# A nanobody on the sheet face of ribosomal protein bS6

The nanobody covered a broad face of the small ribosomal subunit protein bS6 from Eubacteriales. This surface consisted mostly of β-strands, with a short loop near the C terminus, and it mixed aromatic and aliphatic side chains with charged ones. All structures and binding effects described here were inferred by computation, and none was observed in an experiment.

Target sequence: MRSYETLFVLKPDLDEETTVAAVDKIAELIQQVKGTVEQVSRWGKKRLAYEIQDFREGYYTLILFQGLPETVKELDRVMRLSDGVLRHTIVRRDAD

Starting nanobody: EVQLVESGGGLVQAGGSLRLSCVASGITVEEAPLAWYRQPPGNERDWVATIFQDTRSYADSVKGRFTVSRDNAKNTLYLQMNSLEPEDTATYYCWDYENKIWGQGTLVTVSS

Structure prediction before any mutation:
Amino acid sequence: MRSYETLFVLKPDLDEETTVAAVDKIAELIQQVKGTVEQVSRWGKKRLAYEIQDFREGYYTLILFQGLPETVKELDRVMRLSDGVLRHTIVRRDAD
Amino acid sequence: EVQLVESGGGLVQAGGSLRLSCVASGITVEEAPLAWYRQPPGNERDWVATIFQDTRSYADSVKGRFTVSRDNAKNTLYLQMNSLEPEDTATYYCWDYENKIWGQGTLVTVSS
Repeated sequence: MRSYETLFVLKPDLDEETTVAAVDKIAELIQQVKGTVEQVSRWGKKRLAYEIQDFREGYYTLILFQGLPETVKELDRVMRLSDGVLRHTIVRRDAD
Repeated sequence: EVQLVESGGGLVQAGGSLRLSCVASGITVEEAPLAWYRQPPGNERDWVATIFQDTRSYADSVKGRFTVSRDNAKNTLYLQMNSLEPEDTATYYCWDYENKIWGQGTLVTVSS
């Protein structure tokens, strides 16, 4: 198990309930693929430095989690295929 | 090129205060999603605080004691640490989420 973070950006035109559900599904996915969610931080709508898919805002969420290589691989795959996810990154929380 | 340089670490007694600085170049601290992390001796890096536009968020362990801020004119990120405890002993790093850049770190030692 290693410590990771994922920062992802959802489309800003979803209502609050749909946005919360989308974040919860990503957190649930991490757990389904042998991960442990440490923290979910909902930063809310933020200005984008440049447009993505004609959006000038996005809903930012940070999740801190522990997982295996398979956790990261599946999370990355699902988020790349999710229409509601404008962008995402997954990074190890390594000093080096 | 993006660089982050931390300073302000040192030895302080429990209950004391310190302010850490992170001077940035190659980015604008006003616009960038930035964070403070800390690495206690022998442990992984733990999230401490994030600042991004109008959002400031904190780990539960530091809420009410630590404040993140920035000075846009000096392109500098700050971490004000009050009511320090021995458990706050760590090397503190600033982190750029977009460019995936760490600073070199600054050591904070809190003695009981």

Residues were numbered sequentially along each chain, without an antibody numbering scheme. In the starting model, the binder's CDR2 loop lay against target W43, K46 and R47, while CDR3 reached target E5, L7, R87 and their neighbours. The binder's framework also took part, through Y37, E44, R45 and W47. Each mutant was built from the best design so far, the incumbent, and compared with it.

## CDR2 and CDR3 across the sheet

The first mutant combined S57D and K100R. Binder S57 had only grazed target W43, and K100 had rested on target T89. The predicted effect was positive, and this became the incumbent. D57 formed a hydrogen bond to target S41, while R100 reached target V91 as well as T89. Either the carboxylate acceptor or the longer basic side chain could have helped, and this comparison did not separate them.

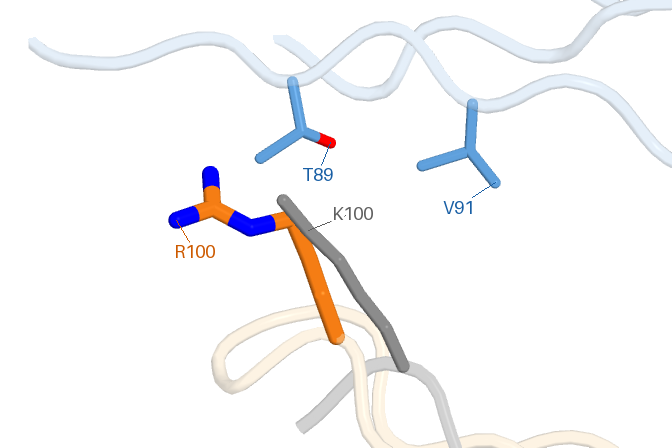
K100R is shown beside target T89 and V91, with the old side chain gray, the new one orange and target residues blue. Here and below, any dashes link polar atoms that lie close in one sampled model; a bond that most other predictions lack is treated as absent in the text.

F52I replaced a CDR2 ring that had leaned on target W43, K46 and Y60. The mutant ranked better and was carried forward. Isoleucine kept all three partners, and binder D57 gained a hydrogen bond to W43. A smaller hydrophobic side chain may have let the loop settle more snugly around the target's tryptophan.

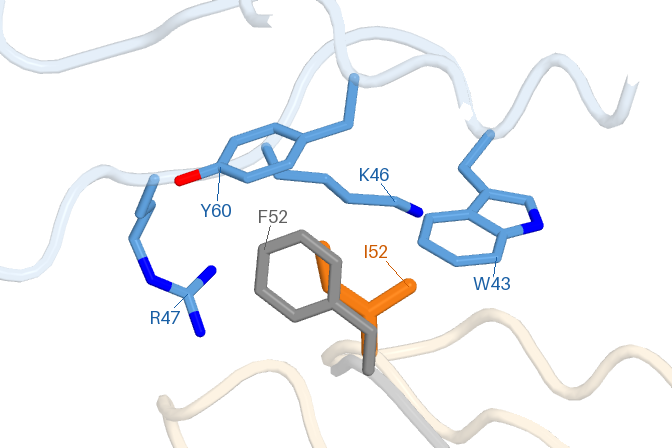
F52I is shown with target W43, K46, R47 and Y60.

E31D, D54Y and Y97E came together. Binder E31 and D54 had made salt bridges to target R47 and K46, respectively, and Y97 had covered target E5, L7 and W43. This mutant ranked far worse, and it could not be placed reliably on the target. Disturbing two salt bridges and bringing an acid near target E5 were plausible causes, but none was isolated.

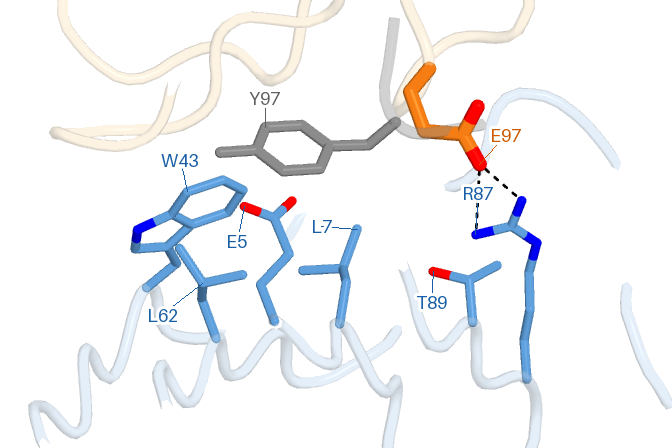
Y97E is shown with target E5, L7, W43, L62, R87 and T89.

## The CDR3 patch

R100K restored the original lysine where the incumbent's arginine had touched target T89. The ranking hardly moved, so arginine stayed. Lysine also lay against T89, although binder E98 lost a backbone hydrogen bond to target R87. The two basic residues seemed interchangeable here, which suggested that S57D had supplied the earlier gain.

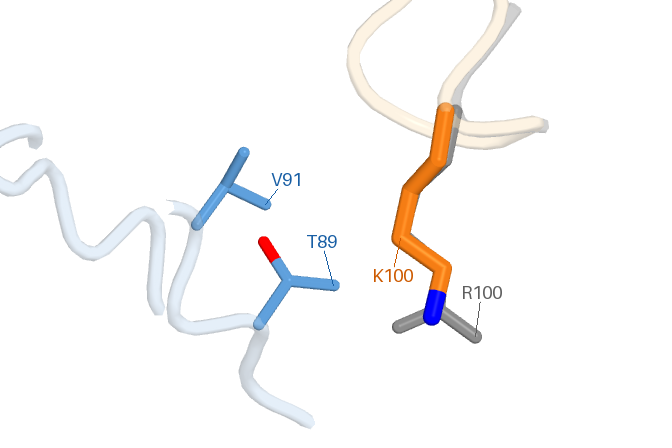
R100K is shown beside target T89 and V91.

E98W exchanged a glutamate that had hydrogen-bonded to target Y60 and held target R87 through a salt bridge and a backbone hydrogen bond. The predicted effect was about neutral, and the replacement was not kept. The indole spread over target L7, V9, Y60, R87, H88 and T89, while binder R100 lost contact with T89. Broad packing apparently made up for the lost interactions without exceeding them.

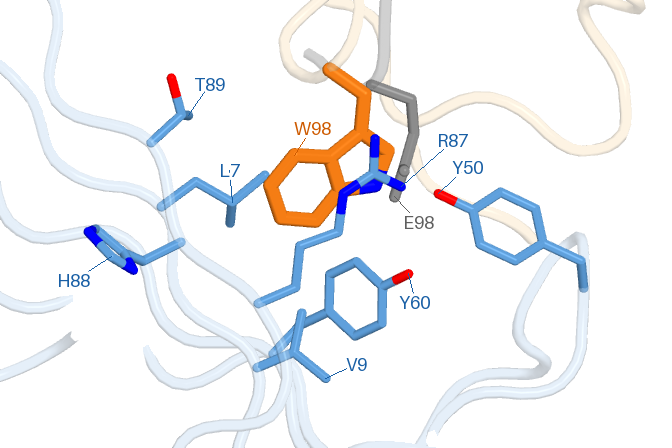
E98W is shown with target L7, V9, Y50, Y60, R87, H88 and T89.

Y97F removed the hydroxyl from the binder ring that sat on target E5, L7 and W43. The modelled interaction got weaker. Phenylalanine retained those partners and added target L62, so the contacts did not explain the decline.

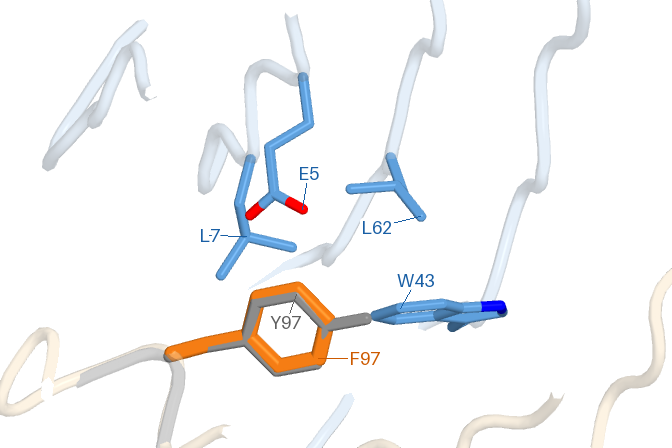
Y97F is shown with target E5, L7, W43 and L62.

## Target W43 and the basic side chains

T50V put a methyl in place of a hydroxyl on a CDR2 residue lying against target W43. The predicted effect was strongly negative. Valine still met W43 and binder E98 gained packing against target R87, but binder D57 lost its hydrogen bonds to target S41 and W43. The backbone bond between binder R45 and target R93 also disappeared. Since threonine and valine are similar in shape, the hydroxyl may have helped set the binder's overall position.

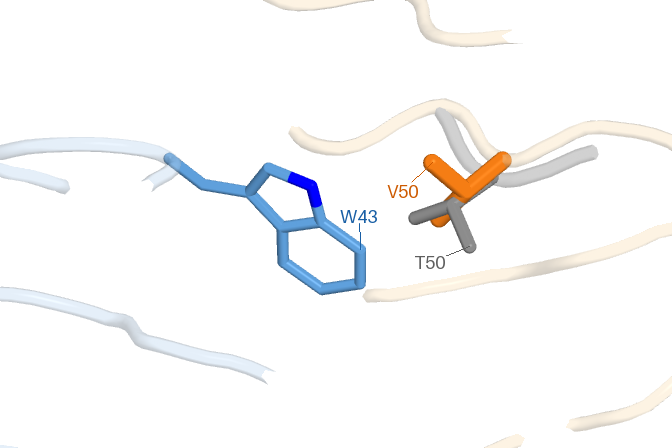
T50V is shown against target W43.

The next mutant carried T55N, Y97F and E98P. Binder T55 had touched target W43 and hydrogen-bonded to K46, Y97 had covered target E5, L7 and W43, and E98 had bonded to target Y60 and R87. It ranked far below the incumbent, with no dependable model of the complex. Proline may have distorted CDR3, but Y97F was already unfavorable alone and T55N could have added to the cost.

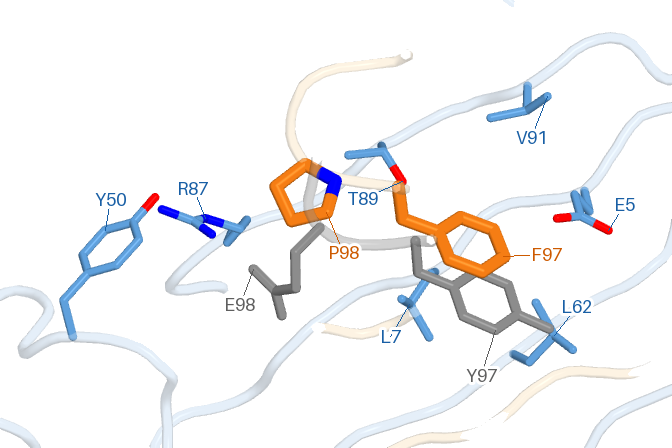
Y97F and E98P are shown with target E5, L7, Y50, L62, R87, T89 and V91.

In CDR1, E31V replaced the acid that had paired with target R47. The mutant ranked worse. Valine touched target A49 instead, and binder E98 gained packing on target R87. These contacts probably did not repay the loss of the salt bridge.

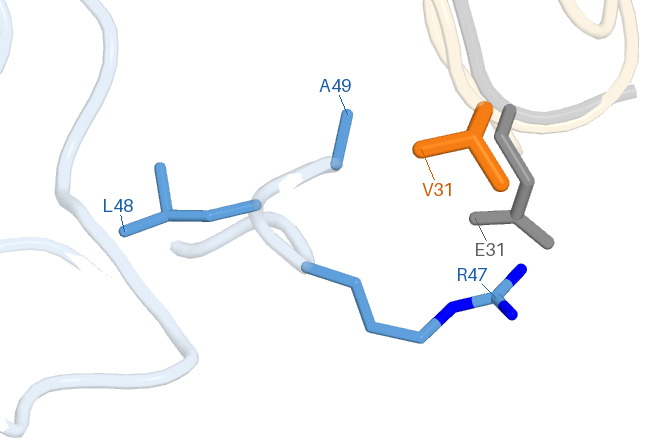
E31V is shown with target R47, L48 and A49.

Q53W enlarged a CDR2 residue that had lain along target K46 and R47 and hydrogen-bonded to the R47 backbone. The modelled interaction became much weaker. Tryptophan preserved those contacts, but the salt bridge from binder E31 to R47 vanished. The bulky ring may have crowded that neighbouring pair apart, a cost invisible in its own contacts.

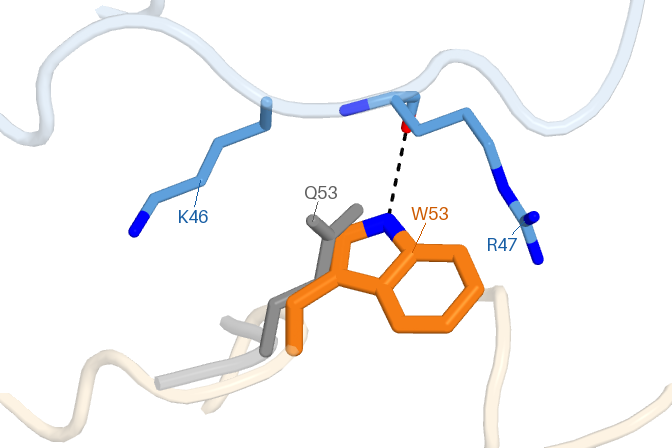
Q53W is shown beside target K46 and R47.

With E98L, an aliphatic side chain replaced the binder glutamate bonded to target Y60 and R87. Here the predicted effect was negative. Leucine merely rested against R87. It seemed to surrender the polar bonds without providing the wide coverage that had compensated in the case of tryptophan.

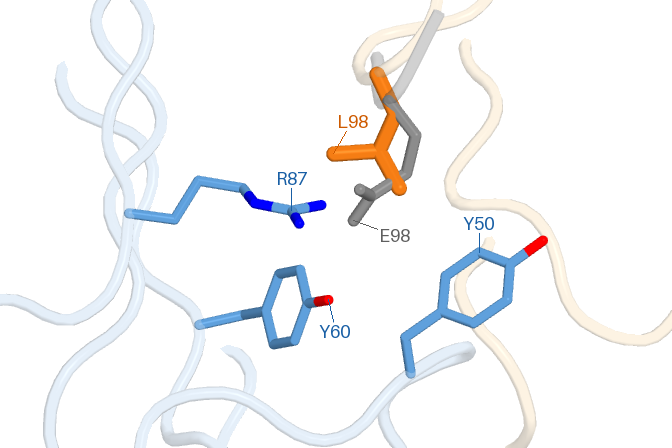
E98L is shown with target Y50, Y60 and R87.

D54T and T55S altered adjacent CDR2 residues. Both had engaged target K46, D54 by a salt bridge and T55 by a hydrogen bond, and T55 had also touched target W43. The pair ranked much worse. T54 scarcely reached K46, while S55 kept the hydrogen bond but no longer packed against W43. Binder D57 switched a hydrogen bond from target W43 to Q39, and binder E98 added packing on target R87. The missing charge at 54, the missing methyl at 55, or both were probably responsible.

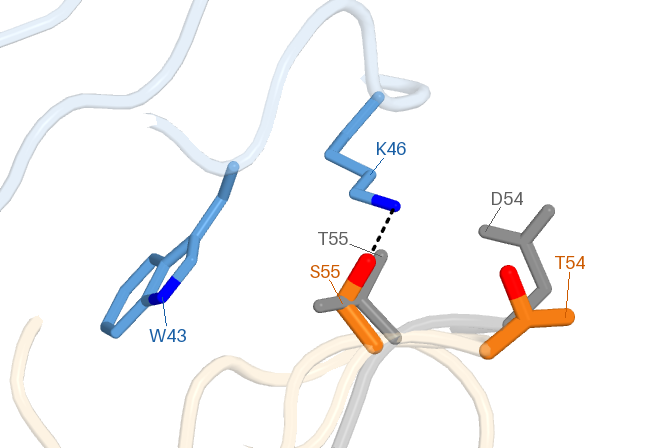
D54T and T55S are shown with target W43 and K46.

T50Q introduced a longer polar side chain where the binder's threonine had met target W43. The ranking fell steeply, and no binding arrangement was predicted with confidence. Taken with T50V, this suggested that the position needed both small size and polarity.

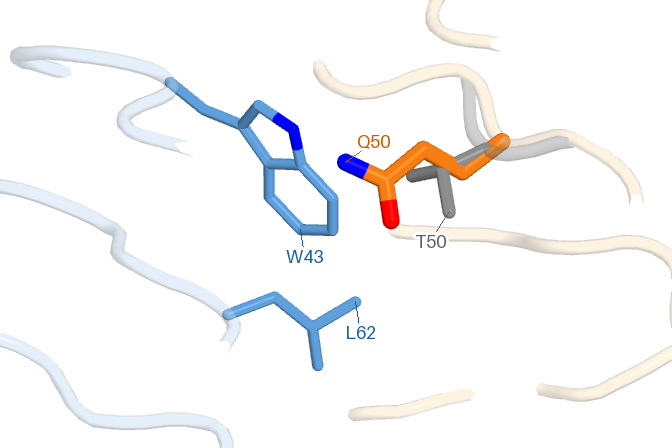
T50Q, overlaid on the earlier design's pose, is shown with target W43 and L62.

## From target Y60 across to V91

P33S, Y97F and E98W were made together. Binder P33 had no consistent target partner, Y97 had sat on target E5, L7 and W43, and E98 had bonded to target Y60 and R87. The modelled interaction got stronger, and this mutant became the incumbent.

S33 brushed target Y60, F97 added target L62, and W98 again covered target L7, V9, Y60 and R87 through T89. Binder D57 lost its bond to target S41, and R100 lost target T89. Y97F alone had been unfavorable and E98W neutral, so the single replacements did not anticipate this result. Serine may have relaxed CDR1, or the two rings may have fitted better together, but P33S was never tested alone.

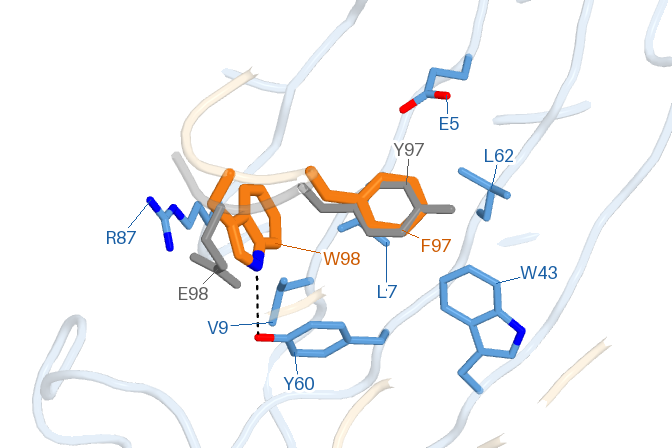
Y97F and E98W are shown with target E5, L7, V9, W43, Y60, L62 and R87.

I52T and R100H followed. Binder I52 had nestled among target W43, K46 and Y60, and R100 had touched target V91. The predicted effect was sharply negative, leaving the binder's placement uncertain. Threonine offered less hydrophobic surface, and histidine was shorter and mostly uncharged, so either replacement could have been responsible.

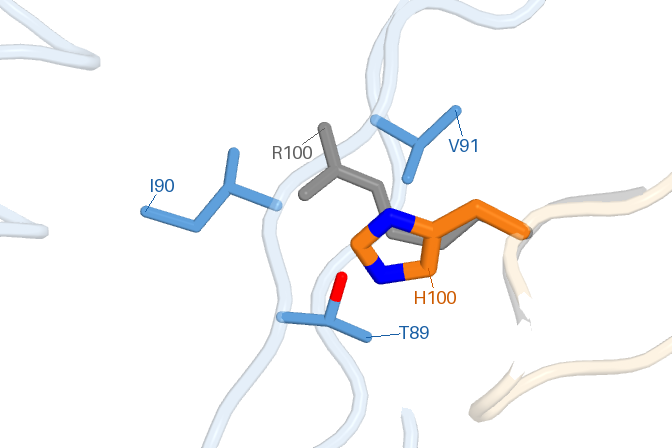
R100H, overlaid on the earlier design's pose, is shown with target T89, I90 and V91.

Another mutant joined T55P, W98L and R100D. Binder T55 had engaged target W43 and K46, W98 had spanned the patch around target V9 and R87, and R100 had rested on target V91. It ranked far worse and yielded no trustworthy complex. Possible causes included a constrained CDR2 backbone, the loss of the indole's broad surface and the charge reversal at 100.

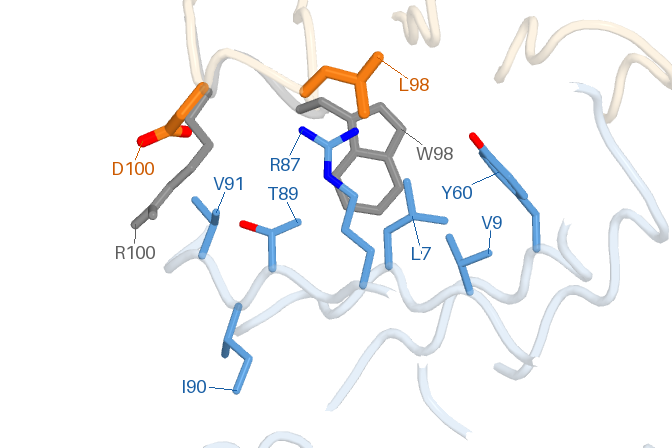
W98L and R100D, overlaid on the earlier design's pose, are shown with target L7, V9, Y60, R87, T89, I90 and V91.

W95F shrank a CDR3 aromatic residue that had hydrogen-bonded to target E5 and leaned on target V91. The modelled interaction weakened. Phenylalanine touched both residues but made no hydrogen bond, so the indole NH was probably what made tryptophan preferable.

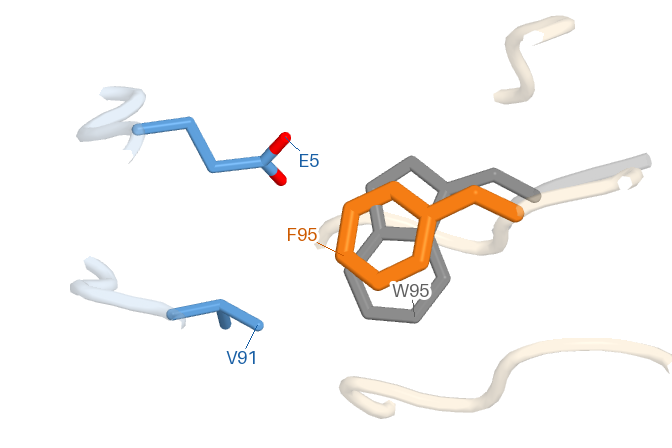
W95F is shown beside target E5 and V91.

S33Y and D54E lengthened two binder side chains. S33 had lightly touched target Y60, and D54 had formed the salt bridge to target K46. This combination ranked much worse. Y33 packed against Y60 and hydrogen-bonded to it and to the backbone of target R47, but binder I52 lost its own contact with Y60. E54 left K46 and only skimmed R47. Tyrosine may have displaced useful packing, and glutamate may have been too long to preserve the salt bridge.

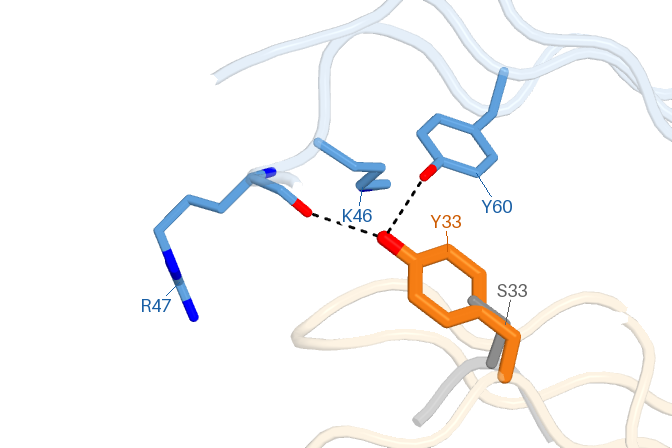
S33Y is shown with target K46, R47 and Y60.

## The interface as a whole

The best design was the incumbent carrying P33S, F52I, S57D, Y97F, E98W and K100R. It ranked far better than the starting nanobody, and its interface was predicted with confidence.

Final nanobody: EVQLVESGGGLVQAGGSLRLSCVASGITVEEASLAWYRQPPGNERDWVATIIQDTRDYADSVKGRFTVSRDNAKNTLYLQMNSLEPEDTATYYCWDFWNRIWGQGTLVTVSS

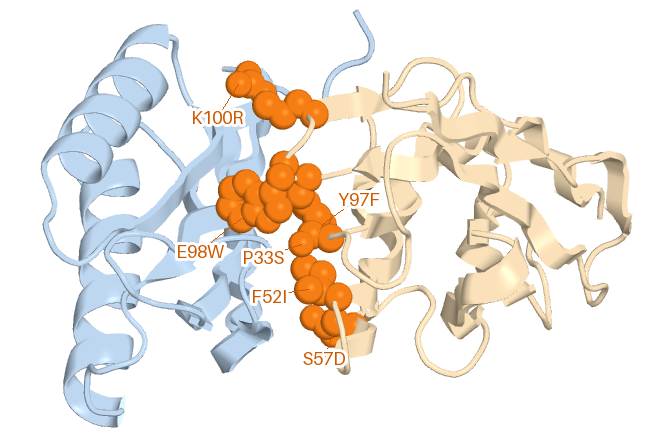
The whole final complex is shown with the target pale blue, the binder pale orange and side chains that differ from the start as orange spheres.

Around target W43, the predictions favored compact binder side chains: threonine at 50, isoleucine at 52 and a hydrogen-bonding aspartate at 57. At target K46 and R47, they favored keeping the binder's acids D54 and E31, along with Q53 and T55, although 54 and 55 were changed only in combinations. In CDR3, they favored tryptophan at 95 as a donor to target E5, with F97 and W98 covering the sheet when accompanied by S33 in CDR1. Arginine and lysine served about equally at 100 where they were compared. The framework contacts from binder Y37, E44, R45 and W47 persisted, but these positions were never varied.

The predictions disfavored removing the salt bridges to target K46 and R47, adding bulk at binder 53, making 50 larger or nonpolar, and placing leucine at 98. Mutants that put proline into a contact loop, or an acid at 97 or 100, also ranked poorly, though always with other replacements present.